# Tuning a minibinder against a chromate resistance protein

Target, a chromate resistance protein from a Chloroflexota bacterium: MKWMTKSGLKVGRIGCAWLIARYIDHQPQFVFCDEADMPAEALRRGAILFHIDGSEYTREGTESSFEVLLRKSNLTKNPALVLLSHIVGTADVKTSPHQRPEGAGLRALCDGLGWRYPDDDNQIIVEGFSYYDSFYQWCERQVALGRN

Starting 77-residue binder: QEFRLSRSEYESLSPKAQELYRIILESGDDDNLQGVKRNYSYFRYAAAKAAGSSSSSSSDYYDDDDDDDDDDRRRRR

In silico complex, binder last:
Amino acid sequence: MKWMTKSGLKVGRIGCAWLIARYIDHQPQFVFCDEADMPAEALRRGAILFHIDGSEYTREGTESSFEVLLRKSNLTKNPALVLLSHIVGTADVKTSPHQRPEGAGLRALCDGLGWRYPDDDNQIIVEGFSYYDSFYQWCERQVALGRN
Amino acid sequence: QEFRLSRSEYESLSPKAQELYRIILESGDDDNLQGVKRNYSYFRYAAAKAAGSSSSSSSDYYDDDDDDDDDDRRRRR
């Protein structure tokens, strides 16, 4: 499936792409474009939009796009993904009710990654997925220890 | 049919988007037609935003913060 979001990836869009690639679509094709081109490109490609205002898989109130995507994909029964979603929610939404201390660190790492690759979202995906793989492993350990 | 927009859905598209839809429809590419139907709510939102019906992004989100919008802030002192 083709999945599309705005270029210049940050924590929320990297997280959603990770969730898609690991749990939702085993052969994703990610397309990144400028918001000004988005209506024409989404139409031409027939891509599933994520983290785009007005689309189905985007922020809703205090829920980040990651939390919305997790819920709408029926993945909330995985407690490690739920814990990770609270971290991403904190990193992406100032008014998140979950407020995890890890969120600011994850946001800072993803911001730094964007500064390292200002014009290469595909490279951001490659390295950013490693951040999310590591945080997911950490979340599994927290769940196993009863700390979620 | 389940791949095609209704008349009112089609009329909600911008003129440029209507032209692209007609090209896709004539090509018979069912995957692209399904994508257009899936994204109808977004196309309505994008048309409304272009007409000035939508406000800018909320300050409740970190990557929508005014301080991070370099395109509007390209000015020099």

The site has two parts. The binder's second and third helices cover a largely nonpolar patch that includes target P39, L43, L49 and I52. An acidic binder loop runs along target residues 91 to 95, near the basic K10, R13 and R59.

All structures and binding outcomes here come from computation, not measurement. Each trial alters the baseline, the best design so far, and substitutions always refer to binder residues.

## The loop and the third helix

As a variant of the starting design, Y62->W is predicted to be an equally effective binder. The loop tyrosine touches target A91, D92, V93, K94 and R107. Tryptophan gives up A91 and V93 but keeps the backbone hydrogen bond to D92, so the larger ring seems tolerated without adding anything. The baseline stands.

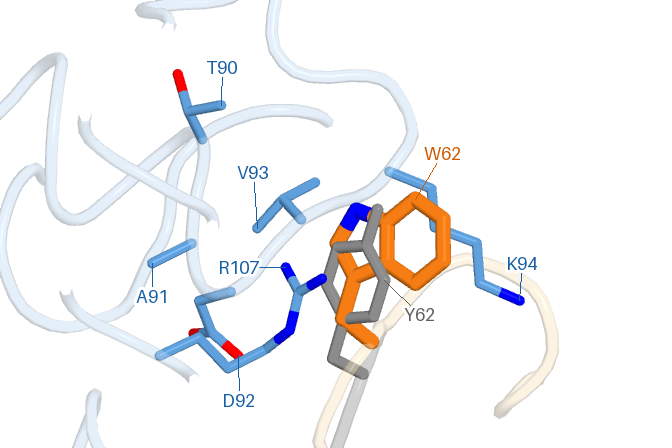
Y62->W near target D92, K94 and R107, with the old side chain gray, the new one orange and target residues blue. Throughout, dashed lines are the polar contacts of just the one model drawn; the text counts only contacts that most of the models share.

With V36->T + Y45->F applied, predicted binding is maintained. In the third helix, threonine meets target L43 as the similarly shaped valine does, and phenylalanine takes over the tyrosine's place against target D53 and G54. One hydroxyl is added and another removed with both contacts intact. Neither substitution is kept.

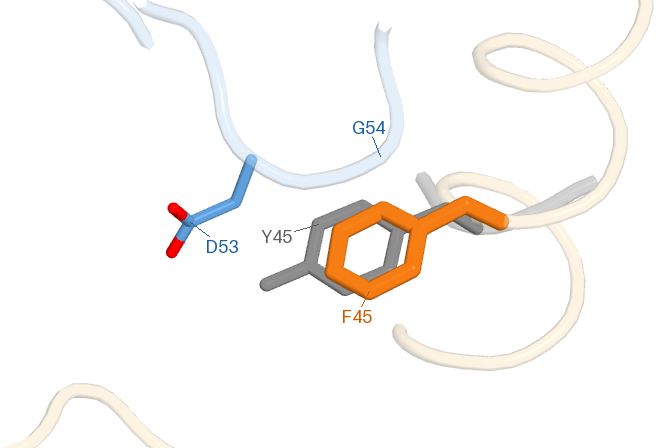
Y45->F beside target D53 and G54.

The D60->L variant is expected to bind about equally, and is set aside. This loop position loses its contact with target T95 but still hydrogen-bonds to target K94. That bond joins two backbones, which may explain why a nonpolar side chain can replace an acid.

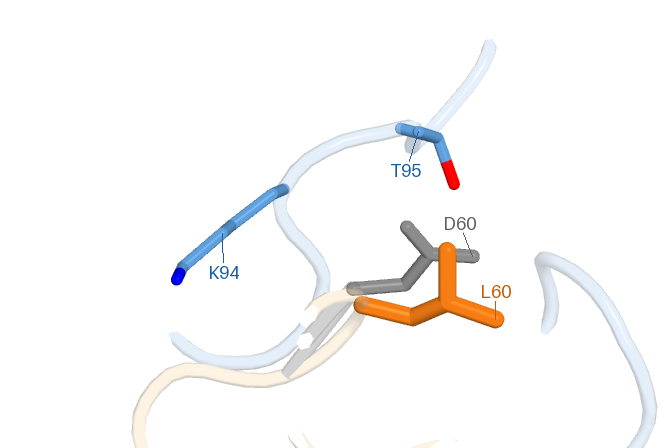
D60->L beside target K94 and T95.

D63->S is likewise modelled as an equally effective binder, leaving the baseline unchanged. The loop aspartate touches target K10 and forms a salt bridge with R13, but also lies near the negative D92. Serine only grazes K10. Removing an attraction and a repulsion together may roughly cancel.

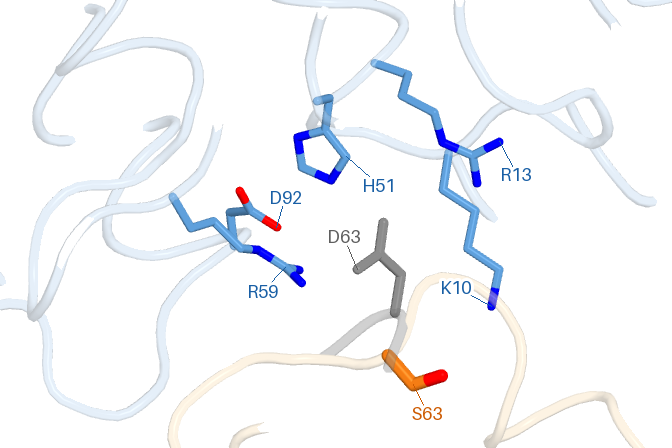
D63->S among target K10, R13 and D92.

## The helices around target P39 and L43

With L20->A applied, predicted binding is enhanced. Both residues touch target L43 from the second helix, but with alanine in place, binder Y21 reaches that leucine too. The smaller side chain plausibly lets the helix settle more snugly. This design becomes the baseline.

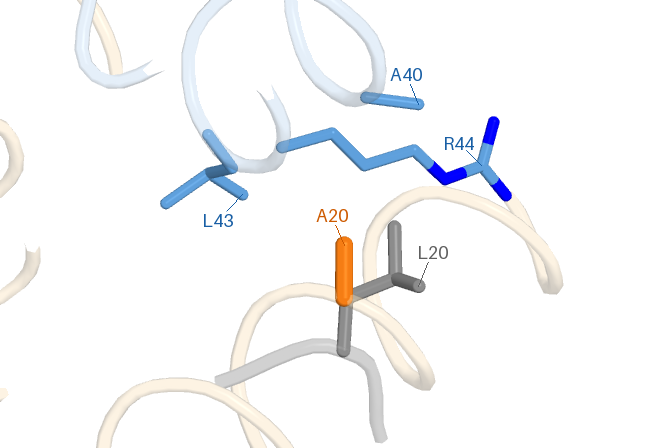
L20->A near target A40, L43 and R44.

The A17->L variant is computed to bind about as well as this new baseline. Alanine, also in the second helix, rests against target P39 and A40. Leucine extends to target L43, and binder R38 gains a salt bridge to target E56. The additions bring no clear benefit, so alanine stays.

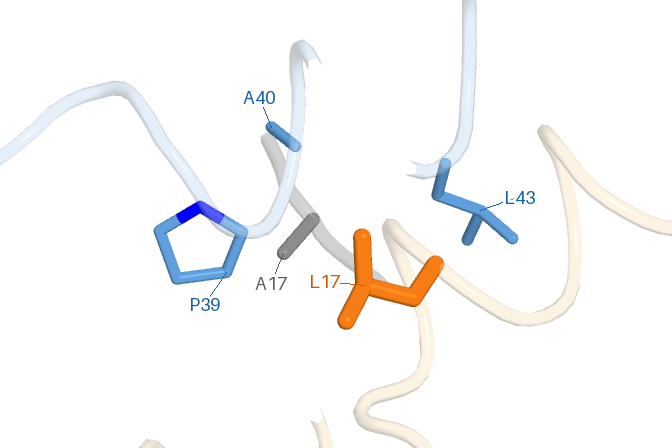
A17->L beside target P39, A40 and L43.

As a variant of the baseline, F43->L is predicted to be a far stronger binder, and it is carried forward. From the third helix, phenylalanine contacts target P39, A42 and L43. Leucine touches only P39 and L43, and binder N39 loses its contact with target L49. Lost contacts alone cannot explain the gain. Perhaps a compact, branched hydrocarbon fits this nonpolar surface better than a broad, rigid ring.

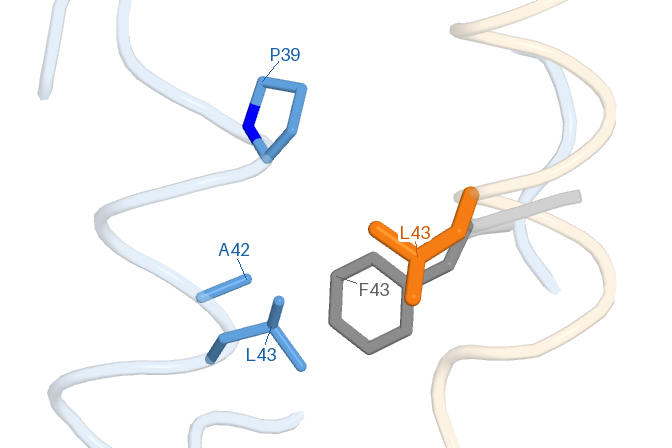
F43->L against target P39, A42 and L43.

With L43->Q applied at that same binder position, predicted binding is sharply reduced. Glutamine still touches target L43 and hydrogen-bonds to the backbone of target P39, but leucine's nonpolar contact with that proline is gone. An amide sheds water when buried, and one hydrogen bond may not repay the cost. Together, the three residues suggest a need for both modest size and hydrophobicity. Leucine stays.

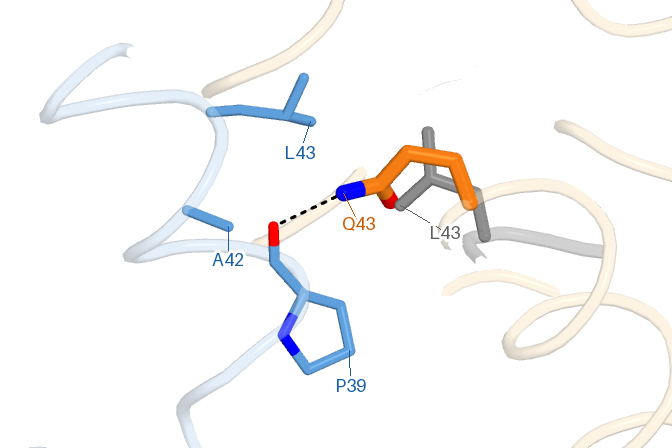
L43->Q against target P39, A42 and L43.

## The third helix along the target's loop

The R38->S + Y42->W variant is expected to bind far worse, and is dropped. In the baseline, R38 hydrogen-bonds to the backbone of target G46 and leans on I48, while Y42 nestles among target M38, P39, L49, I52 and G54. The variant cannot be placed reliably on the target, so its contacts are unknown. Serine may be too short or tryptophan too bulky, but their effects cannot be separated.

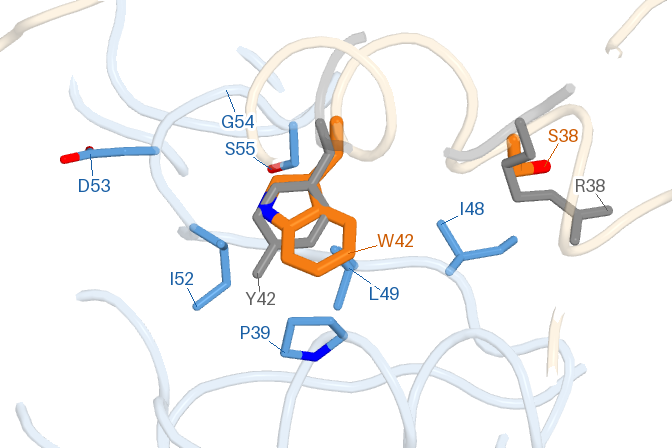
R38->S + Y42->W near target P39, I48, L49, I52 and G54.

Y45->F, now tried alone, is modelled as an equally effective binder. Either ring lies against target D53 and G54, which suggests that the tyrosine's hydroxyl contributes little. The baseline keeps tyrosine.

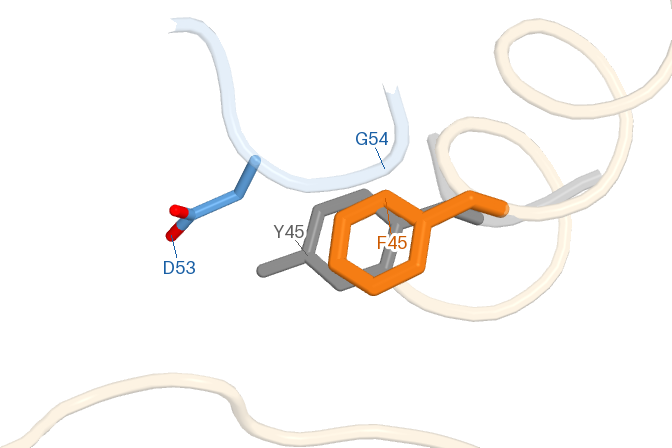
Y45->F next to target D53 and G54.

## The acidic stretch of the loop

With D63->E applied, predicted binding is maintained. In the current baseline, the aspartate touches target K10 and sits near the like-charged D92. The longer glutamate keeps K10, forms a salt bridge with target R13 and hydrogen-bonds to H51. Such bonds compete with water, which may be why they bring no clear gain. The substitution is not kept.

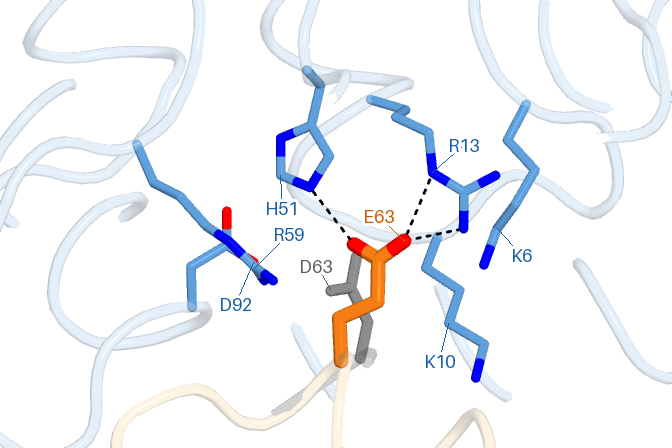
D63->E among target K10, R13, H51 and D92.

The D66->Y variant is computed to bind about equally, and is also left behind. The aspartate's backbone hydrogen-bonds to target K10, whereas tyrosine finds no lasting partner. Binder D65 gains a salt bridge with target K94, so this stretch may simply trade one polar contact for another.

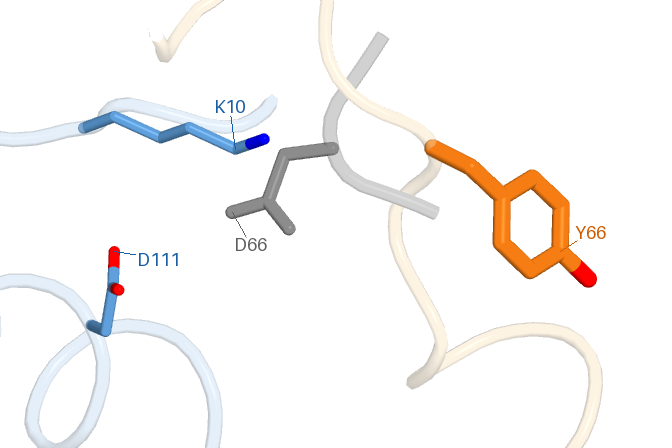
D66->Y near target K10 and D111.

## The start of the third helix

As a variant of the baseline, N32->K + G35->A is predicted to be a stronger binder, and both substitutions are carried forward. Neither asparagine nor lysine at position 32 holds a steady contact with the target. Glycine at 35 only brushes target L43, while alanine sets a methyl group against it. Alanine also favors helices more than glycine does. These are plausible reasons, but neither substitution is tested alone, so the gain belongs to the pair.

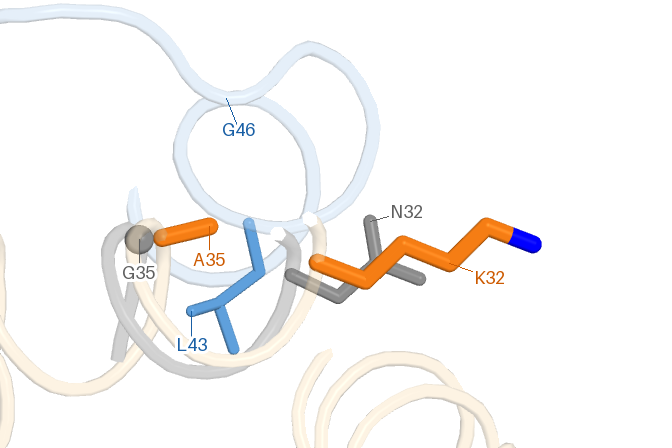
N32->K + G35->A near target L43 and G46.

## The loop beside target K94

With D60->L applied to the updated baseline, predicted binding is again maintained. As before, the contact with target T95 disappears and the backbone bond to K94 survives. Aspartate stays.

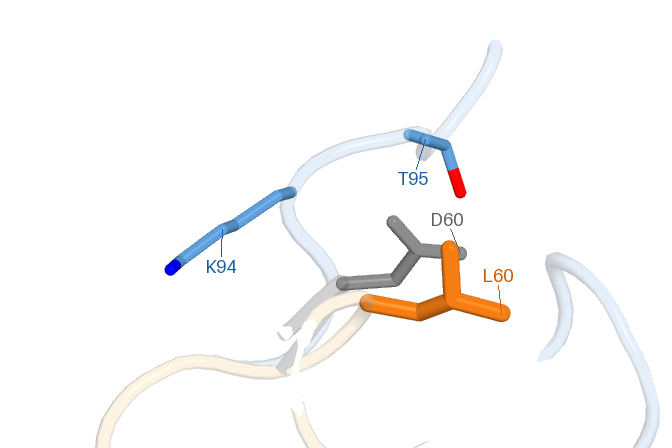
D60->L next to target K94 and T95.

The S59->D + D60->L variant is expected to bind about equally, and is not adopted. Serine's backbone hydrogen bond to target K94 gives way to a glancing contact from aspartate, despite the complementary charges. Leucine keeps its own backbone bond to K94 and loses T95, while binder Y21 slips off target L43. These losses appear tolerable.

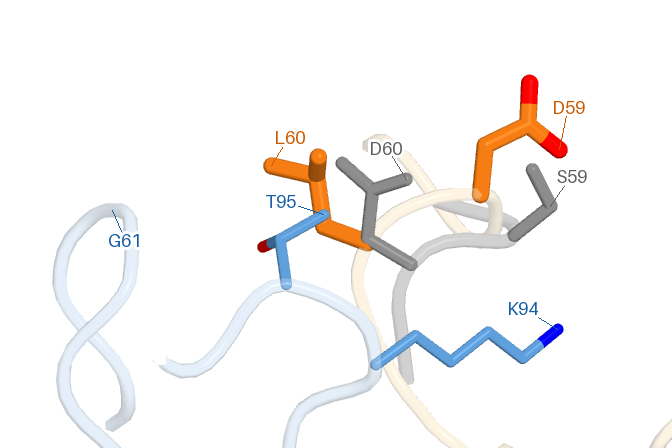
S59->D + D60->L near target G61, K94 and T95.

## The second helix beside target L43

Y21->W is predicted to be a weaker binder than the baseline, so tyrosine stays. Both rings touch target L43, but with tryptophan present, binder A35 leaves that leucine for target G46. The larger ring may disturb how the two helices close around it.

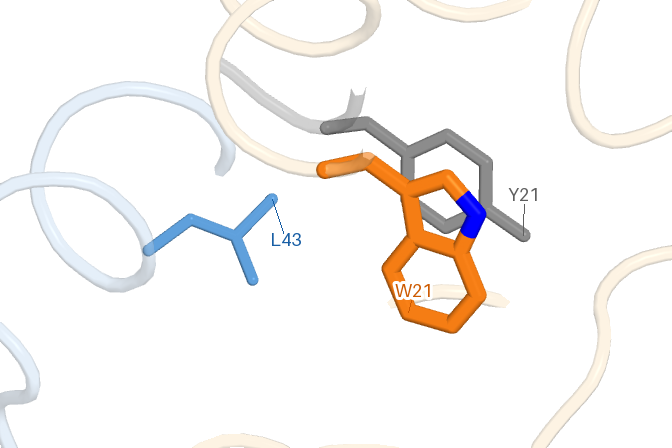
Y21->W beside target L43.

## What the target wants

The best design carries L20->A + N32->K + G35->A + F43->L and is predicted to bind far better than the start, with a confidently modelled interface.

Final sequence: QEFRLSRSEYESLSPKAQEAYRIILESGDDDKLQAVKRNYSYLRYAAAKAAGSSSSSSSDYYDDDDDDDDDDRRRRR

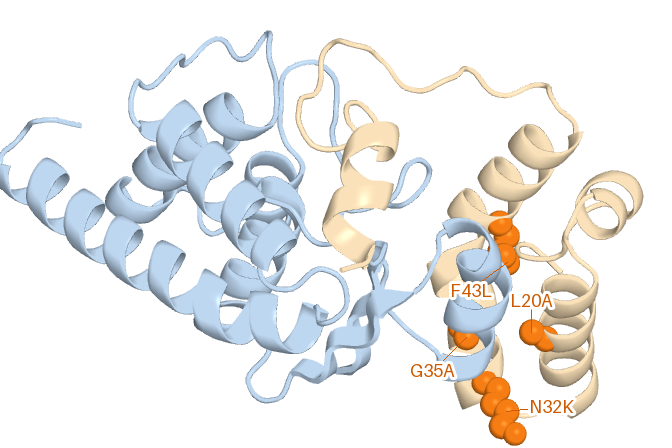
The final complex, with the target pale blue, the binder pale orange and side chains that differ from the start as orange spheres.

The predictions favor a close nonpolar fit around target P39 and L43. On the binder, that means leucine at 43, alanine at 20, tyrosine at 21, and alanine at 35 together with lysine at 32, with A17 and I24 completing the contact surface. They disfavor phenylalanine or glutamine at 43, leucine at 20 and tryptophan at 21.

Further along the third helix, the models support keeping R38 against target G46 and I48, and Y42 among target M38, P39, L49 and I52, although the two are only tested together. Either tyrosine or phenylalanine serves at 45.

The binder's loop holds target D92 and K94 through backbone hydrogen bonds from positions 59, 60 and 62, and none of the substitutions tried in that loop clearly shifts predicted binding. Overall, the predictions favor well-sized hydrophobic side chains on the helices over extra bulk or added salt bridges.